# Nanobody against an Enterobacterales ASCH domain-containing protein

The target was an ASCH domain-containing protein from Enterobacterales, and the binder was a nanobody of 113 residues. Both are numbered sequentially along the chains shown.

Target sequence: MKEILISIKPKYISQILKGNKTIELRKKVGRFFMPNAEIYLYSSSPVKALVAKARIKDVEKVTLKDLNERKADILKAACISEDDFDVYYNGCDSSYLIYLEGVVLFERPLSLAELRHYGFTPPQSFCYLDNELHSFLVAEGLI

Starting binder sequence: QVQLVESGGGLVQPGRSLRLSCAASGYTLSGQELAWYRQAPGKQRELVASIDRYGSGNYADSVKGRFTISRDNGKNTVYLQMNSLKPEDTAVYYCNVLFRDYWGQGTQVTVSS

Folding the sequences together gives this model.
């Protein structure tokens, strides 16, 4: 099982940490997006730091019909505005709902400058954690 | 107990500058990523700038090139230099240890002619 690193805007990271945002919305996922997968949260600009980890509770593929029927509940659980939701899903046939649990904020963030020493490049959406970065996180006592 | 105390706000004309300070007690800022947030009337609190433990700053697009975040670990203090202030910068400004639930009362910045 590969560990996942996902890029999320700081405002949504804040909502995850408060327990308000329990679902992450993605148009596409990778092969290893499955229940019990470890997922690391990289906060994008302006923060640019690895800040937390969570666990995938479940991954649900849904049609546009399902999205529209459940829209109010999805907007609430994903902490996304109706306008942002409509823009994101314009022209889409389906989506993935990634259910998050077990969220843990790191004792301190790891800045992009630190992460680059281990060959890290911020992904546009997600990447898989390589062995060197994993070992660094262990050595820092973060995992 | 952790306390964050923001200062340096005020009423200024557009185009002027202010320097905000935030002093921490009960918590050591060294080694942490620090942030400034602002909250305008009727709006949600938004991240303005952050600074890593090595002093590298990152900024929201709305303030990039005008604001500079800095830190003095010896004084356990984080700063926000705000240049070329605009009316849309009017807000209460809060410092924060990034993603921690440590908030002070904030300092009011009002930019008006």
């Amino acid at each position: 099982m590969k560990e996942i690193l996902i890029s999320i805007k700081p405002k949504y990271i804040s909502q995850i940490l408060k327990g308000n945002k329990t679902i992450e919305l993605r148009k596409k996922v990778g092969r290893f997006f499955m229940p019990n997968a470890e997922i690391y949260l990289y906060s994008s600009s302006p923060v640019k730091a690895l800040v937390a980890k969570a666990r995938i509770k479940d991954v649900e593929k849904v049609t546009l019909k399902d999205l529209n029927e459940r829209k109010a509940d999805i907007l609430k659980a994903a902490c996304i505005s109706e306008d942002d939701f409509d823009v994101y899903y314009n022209g889409c046939d389906s989506s993935y709902l990634i259910y998050l649990e077990g969220v843990v904020l790191f004792e301190r963030p790891l800045s992009l400058a630190e992460l680059r020493h281990y060959g890290f490049t911020p992904p546009q959406s997600f990447c898989y954690l390589d062995n060197e970065l994993h070992s660094f996180l262990v050595a820092e006592g973060l995992i | 107990q952790v306390q964050l105390v923001e200062s340096g706000g005020g009423l200024v004309q557009p185009g002027r500058s202010l320097r905000l300070s935030c002093a921490a007690s009960g918590y050591t800022l060294s080694g942490q990523e620090l942030a400034w947030y602002r909250q305008a009337p009727g709006k949600q609190r938004e991240l303005v700038a952050s600074i890593d433990r090595y002093g590298s700053g990152n900024y929201a697009d709305s303030v990039k090139g005008r604001f500079t975040i800095s830190r003095d670990n010896g004084k356990n203090t984080v700063y926000l230099q705000m240049n070329s202030l605009k009316p849309e910068d009017t807000a209460v400004y809060y410092c924060n240890v990034l993603f921690r639930d440590y908030w002070g009362q904030g300092t009011q910045v009002t930019v008006s002619s």

Structures and effects alike were worked out by computation, from how favorable each interface looked, and nothing was tested at the bench.

## The site

The target's surface here was largely nonpolar. P10, I13, S14 and L17 lay in a helix, S43, K48, A49 and V51 in strands, and P46 and V47 in a loop between them. A second loop, L105 to S111, ran along the edge, with E114 in a helix just beyond.

In the starting model, the binder's CDR3 supplied F99, which sat among the target's I13, S14, L17, S43, V47, V51 and L105. Beside it, L98 touched V47, and R100 reached L105 and the backbone of F106 and E107. In CDR2, S50 and N58 met the P46 to K48 stretch, while D52, R53 and Y54 faced S111 and E114. In CDR1, E33 lay against P109. Framework residue L47 covered P10 and P46.

Each design below carried one new substitution and was compared with the incumbent, the best design so far.

## CDR3 at the nonpolar pocket

Re: L98R on this binder, it was predicted to bind the target more loosely. The incumbent's L98 made a small nonpolar contact with the target's V47. With arginine there, the model gave no placement firm enough to read new contacts from. A likely reason is that a long, charged side chain was a poor replacement for leucine beside valine. The starting design stayed the incumbent.

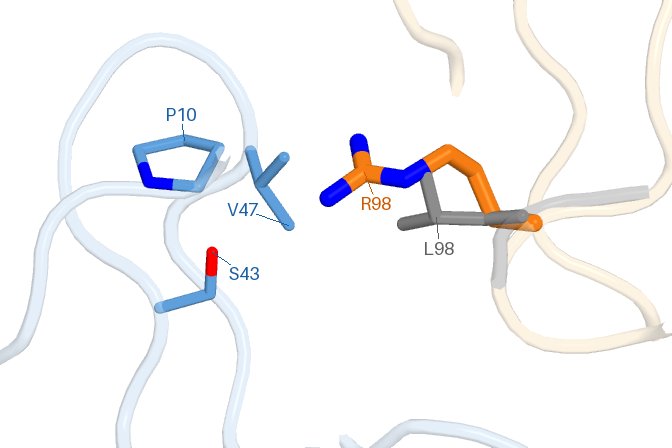
L98R laid onto the earlier design's pose near the target's P10, S43 and V47, with the old side chain gray, the new one orange and the target's residues blue. Dashes in these pictures mark polar contacts in a single prediction; the text follows the consensus of the predictions, so the two can differ.

So here's the deal with the F99Y variant: it was predicted to bind the target about the same. Y99 kept most of the pocket contacts of F99, lost the one to the target's V47, and gained a hydrogen bond to S43. Elsewhere, the binder's L47 no longer touched P10. The ring was preserved, which probably explains why so little changed. The incumbent was kept.

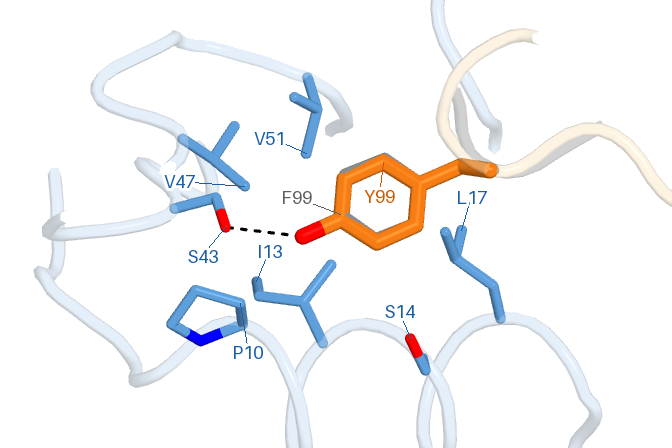
F99Y among the target's P10, I13, S14, L17, S43, V47 and V51.

When F99I was put into the binder, predicted affinity for the target fell. Isoleucine is nonpolar like phenylalanine, but it is smaller and has no aromatic ring. The incumbent's F99 touched seven target residues, and isoleucine probably could not fill the same space. Its modelled position was too uncertain to say which contacts survived. The incumbent did not change.

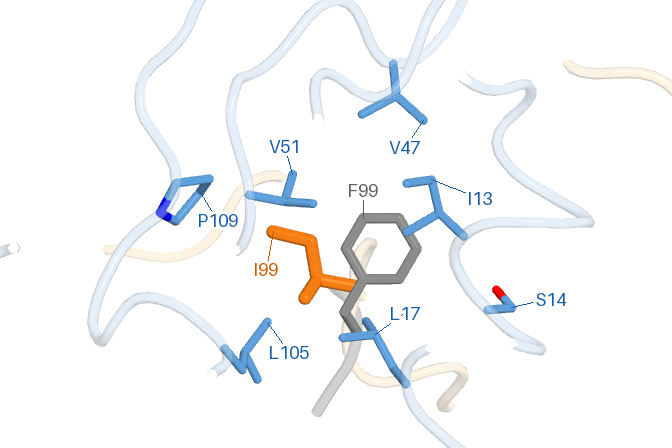
F99I near the target's I13, S14, L17, V47, V51, L105 and P109.

The binder bearing L98W was predicted to stick to the target worse than the incumbent. This was a nonpolar replacement for L98, so charge could not be the whole story at this position. Tryptophan, like arginine, is larger than leucine, and the spot beside the target's V47 may simply have had little room. The pose was again unreliable, so that remains an inference. L98 stayed.

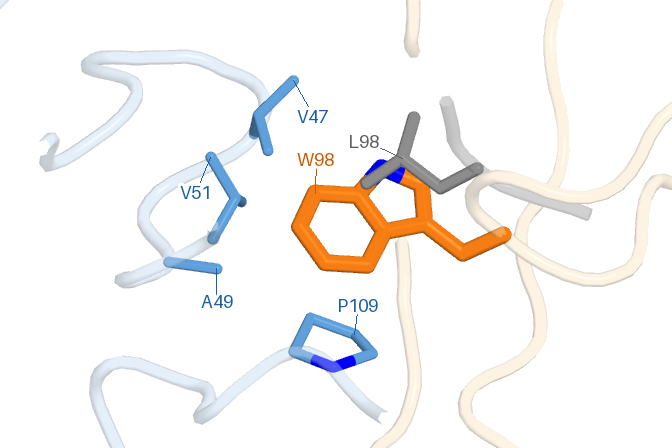
L98W near the target's V47, A49, V51 and P109.

Our model estimated that L98K diminished binding. Lysine put a positive charge where the incumbent had leucine against the target's V47, and it is also the longer side chain. Either feature could have hurt. No dependable set of new contacts came out of the model, and the starting design remained the incumbent.

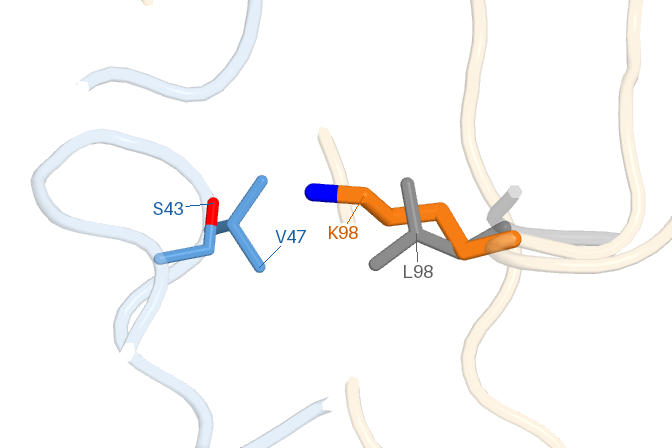
L98K laid onto the earlier design's pose near the target's S43 and V47.

## The rim: CDR1, the pocket again, and CDR2

Re: Q32Y on this binder, the prediction was looser binding. Q32, in CDR1, had only glancing contact with the target's E107, R108 and P109, so there was little to lose directly. The tyrosine was bulkier and aromatic, but its placement was not trustworthy, and the contacts do not explain the decline. Q32 was retained.

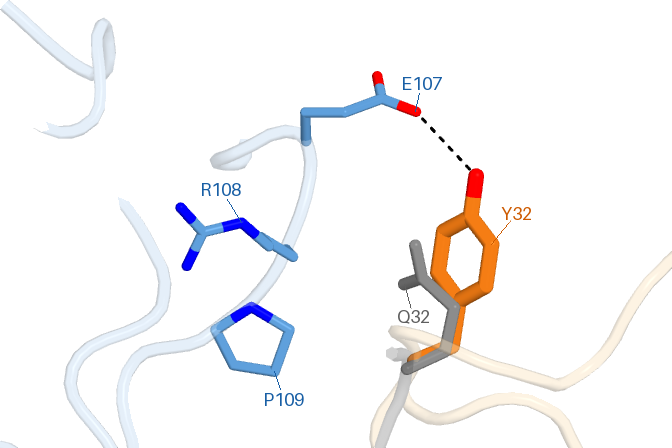
Q32Y near the target's E107, R108 and P109.

So here's the deal with the F99L variant: it was predicted to bind the target worse. Leucine kept the nonpolar character of F99 but not its ring or its full size. Together with the result for isoleucine, this suggested that the pocket formed by the target's I13, L17, V51 and L105 needed more than a greasy side chain. The new contacts themselves could not be read with confidence. F99 stayed in place.

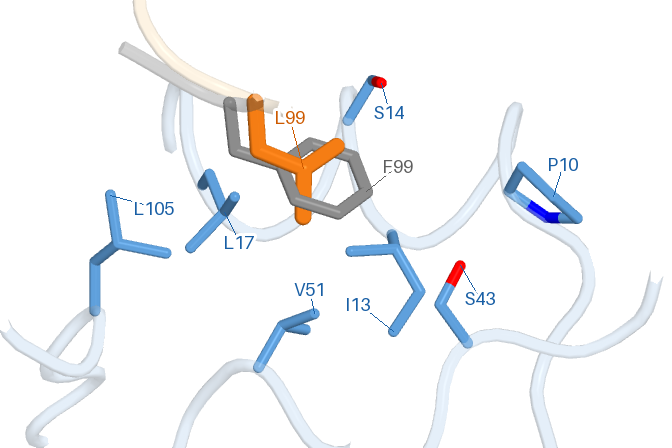
F99L near the target's P10, I13, S14, L17, S43, V51 and L105.

With N58D in the binder, predicted affinity for the target fell. The incumbent's N58, in CDR2, lay against the target's P46 and K48. Aspartate is close to asparagine in size but swaps a neutral amide for a negative charge. A negative charge near K48 might have been expected to help, yet it did not, and the uncertain pose offered no clear reason. The incumbent was unchanged.

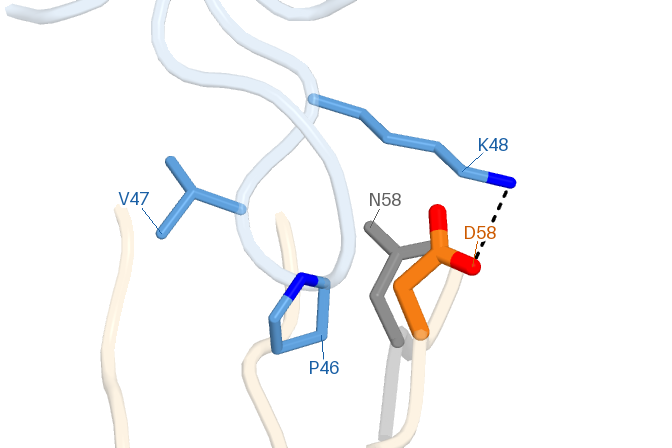
N58D near the target's P46, V47 and K48.

## CDR1 position 33 and its CDR3 neighbors

The binder bearing E33F was predicted to stick to the target far better than the incumbent. E33 had touched only the target's P109. F33 kept that contact and added A49 and S111, although the binder's D52 lost its hydrogen bond to S111. A large nonpolar ring probably suited this patch better than a charged carboxylate. E33F was carried forward, and this design became the new incumbent.

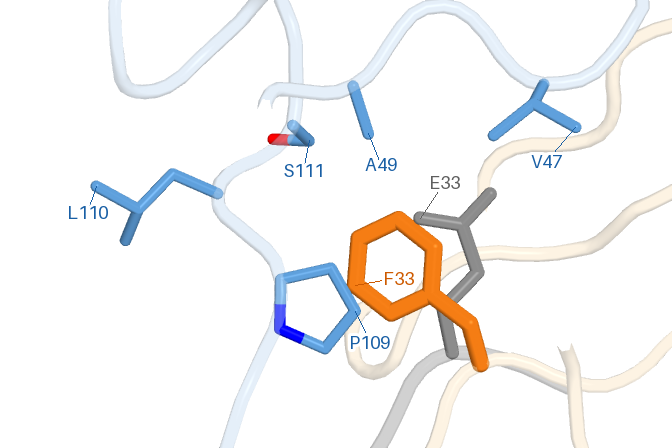
E33F near the target's V47, A49, P109, L110 and S111.

Our model estimated that F99Y, now tried alongside F33, did not noticeably change binding. Y99 gave up the incumbent's contacts with the target's P10 and V47, touched S14, and formed a hydrogen bond to S43. As before, the aromatic ring stayed in the pocket, and the added polar contact brought no clear predicted gain. The incumbent kept F99.

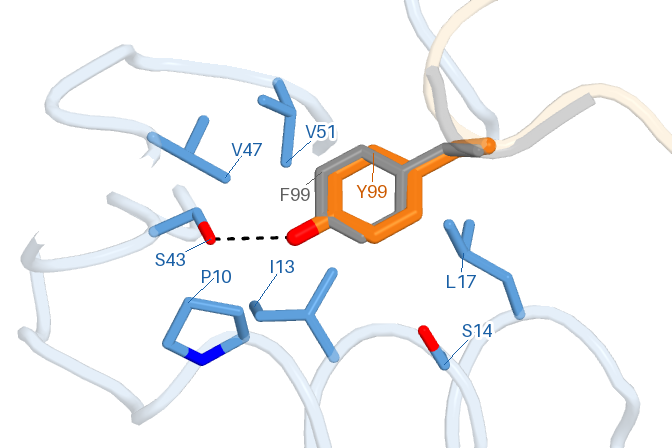
F99Y, with F33 present, among the target's P10, I13, S14, L17, S43, V47 and V51.

Re: L98Y on this binder, it was predicted to bind the target far more loosely. Tyrosine replaced the leucine that had touched the target's V47, and the model could not place the result reliably. Like the other replacements tried here, tyrosine is larger than leucine, which fits the idea of a tight spot. L98 was kept.

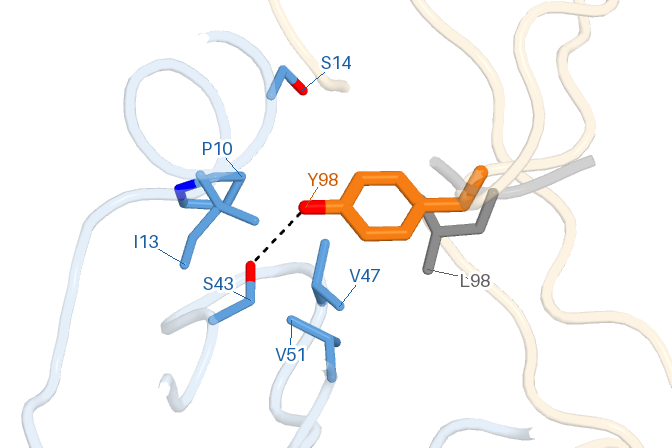
L98Y near the target's P10, I13, S14, S43, V47 and V51.

So here's the deal with the F33Y variant: it was predicted to bind the target worse. On paper it looked richer. Y33 held the contacts of F33 with the target's A49, P109 and S111 and added a hydrogen bond to the backbone of S111. D52 also regained its bond to S111, and F99 touched S14. The listed contacts therefore do not explain the drop, though an added polar group may have carried a cost in a mostly nonpolar setting. F33 stayed.

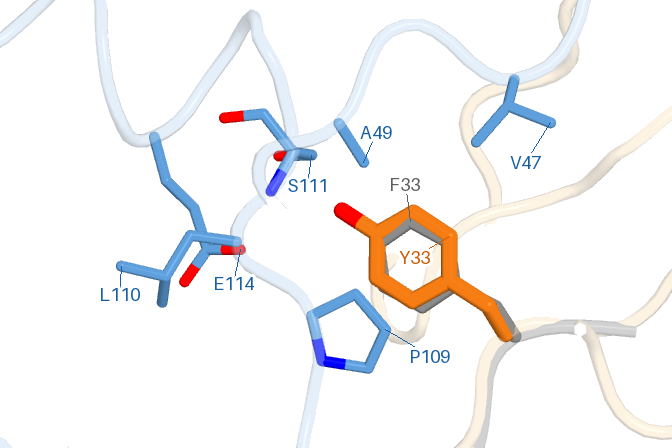
F33Y near the target's V47, A49, P109, L110, S111 and E114.

## CDR2 along the P46 to K48 edge

When Y59G was put into the binder, predicted affinity for the target rose. Y59 had only brushed the target's S45 and P46, and G59 still grazed P46. The visible changes were next door: S50 now touched V47, and N58 formed a hydrogen bond to the backbone of P46. Removing a bulky side chain may have let these neighbors settle closer. Y59G was carried forward with E33F, making the new incumbent.

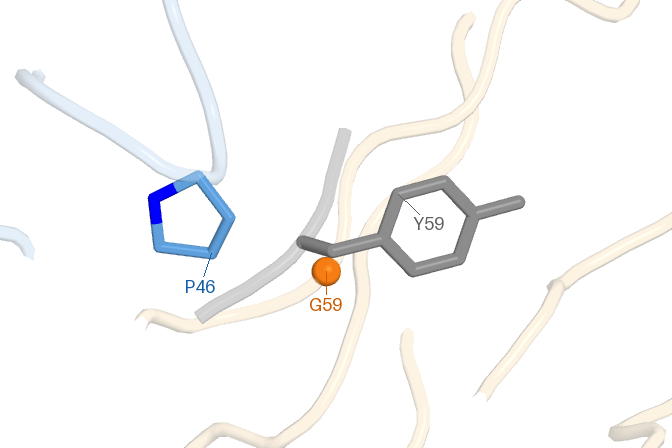
Y59G near the target's P46.

The binder bearing F99Y, on this newer background, was predicted to stick to the target about as well as the incumbent. Y99 traded contacts with the target's S43 and V47 for a hydrogen bond to S43, while still touching I13, S14, L17, V51 and L105. Again the ring remained and the prediction barely moved. F99 was retained.

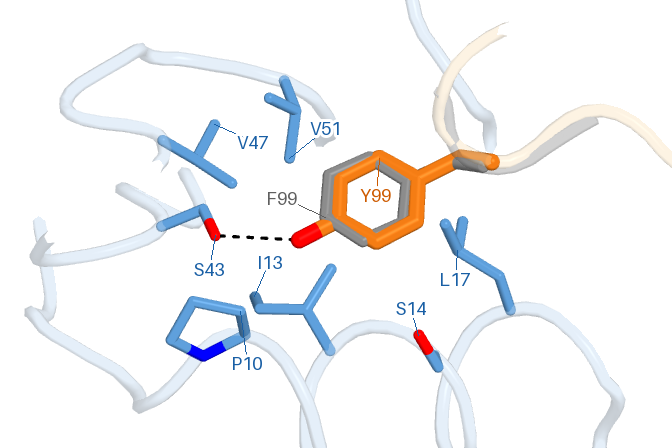
F99Y, with F33 and G59 present, among the target's P10, I13, S14, L17, S43, V47 and V51.

Our model estimated that N58V greatly diminished binding. V58 still touched the target's P46 and K48, but the hydrogen bond from N58 to the backbone of P46 was gone, and S50 lost its contact with V47. R100 gained a bond to the backbone of F106, which evidently did not compensate. Losing the polar amide was the likeliest cause. N58 stayed.

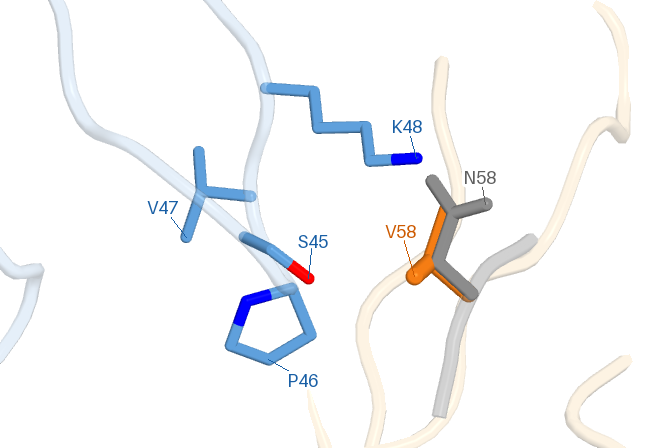
N58V near the target's S45, P46, V47 and K48.

Re: Y54F on this binder, it was predicted to bind the target just like the incumbent. Y54 had both touched the target's E114 and hydrogen-bonded to it. F54 kept the touch and lost the bond. The hydroxyl therefore seemed to add little, perhaps because the ring supplied most of what mattered. The incumbent kept Y54.

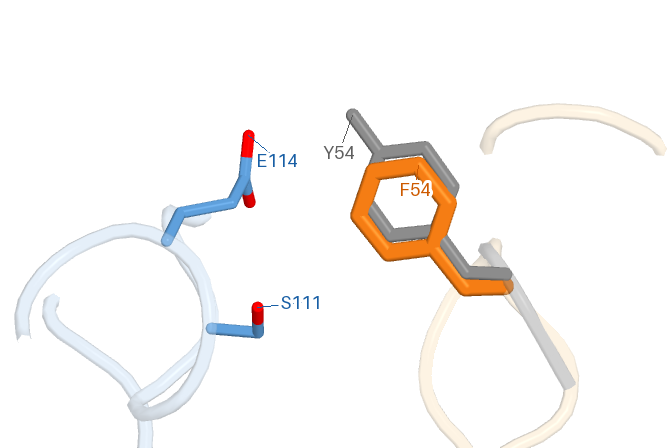
Y54F near the target's S111 and E114.

So here's the deal with the S50D variant: it was predicted to bind the target far worse. D50 still touched the target's V47, but N58 lost its contact with K48. Aspartate brought a negative charge and slightly more bulk to a spot held by a small, neutral serine, and that probably disfavored it. S50 was kept.

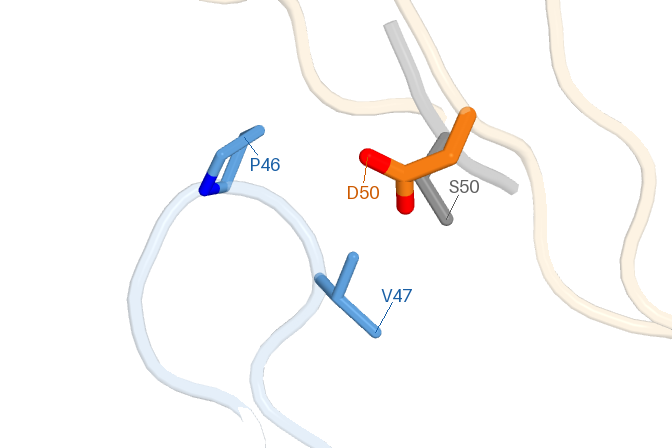
S50D near the target's P46 and V47.

With S50R in the binder, predicted affinity for the target fell. R50 gained hydrogen bonds to the backbone of the target's P46 and V47 and still touched V47. In exchange, D52 lost its contact with S111 and N58 its contact with K48. A long, charged side chain probably disturbed its neighbors more than its own new bonds repaid. The incumbent stood.

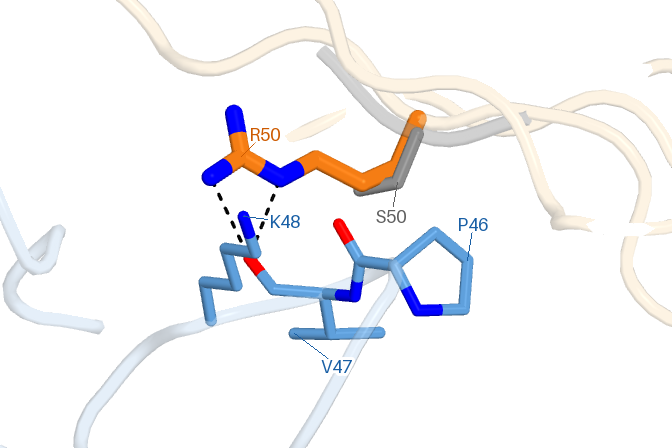
S50R near the target's P46, V47 and K48.

## The best design

The overall best design carried E33F and Y59G, and it was predicted to bind far better than the starting binder.

Final binder sequence: QVQLVESGGGLVQPGRSLRLSCAASGYTLSGQFLAWYRQAPGKQRELVASIDRYGSGNGADSVKGRFTISRDNGKNTVYLQMNSLKPEDTAVYYCNVLFRDYWGQGTQVTVSS

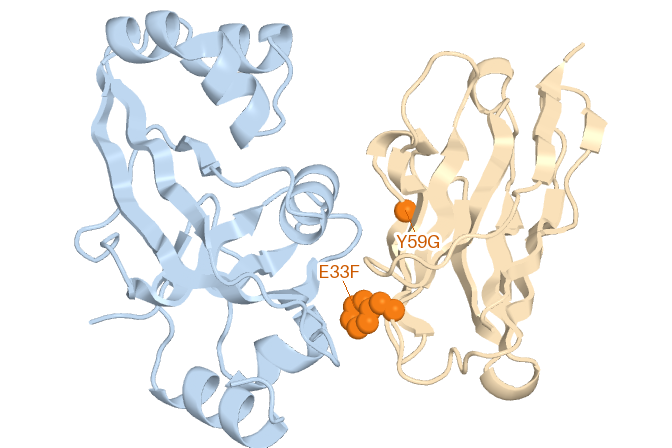
The whole final complex, with the target pale blue, the binder pale orange, and the side chains that differ from the start, at positions 33 and 59, shown as orange spheres.

## What this target wants from a binder

The predictions favor an aromatic ring at position 99, filling the pocket lined by the target's I13, L17, V51 and L105. Phenylalanine and tyrosine were interchangeable on every background tried, while isoleucine and leucine fell short. Next to it, position 98 favors leucine against V47. Larger side chains are best avoided there, whether charged or aromatic.

Position 33 favors phenylalanine over the charged glutamate and over tyrosine, lying against the target's A49, P109 and S111. An extra hydrogen bond there did not guarantee a better prediction.

Along the P46 to K48 edge, the predictions favor small and neutral at position 50 and asparagine at position 58. Both charged replacements at 50 did worse, as did both aspartate and valine at 58. Glycine at 59 was favored over tyrosine, perhaps by easing its neighbors into place. At position 54, a ring beside E114 seems to be enough, with or without its hydroxyl. Position 32 is best left as glutamine rather than tyrosine, for reasons the contacts do not show.

L47, D52, R53 and R100 also met the target in the final model, R53 through a salt bridge with E114. None of them was substituted, so their importance remains open.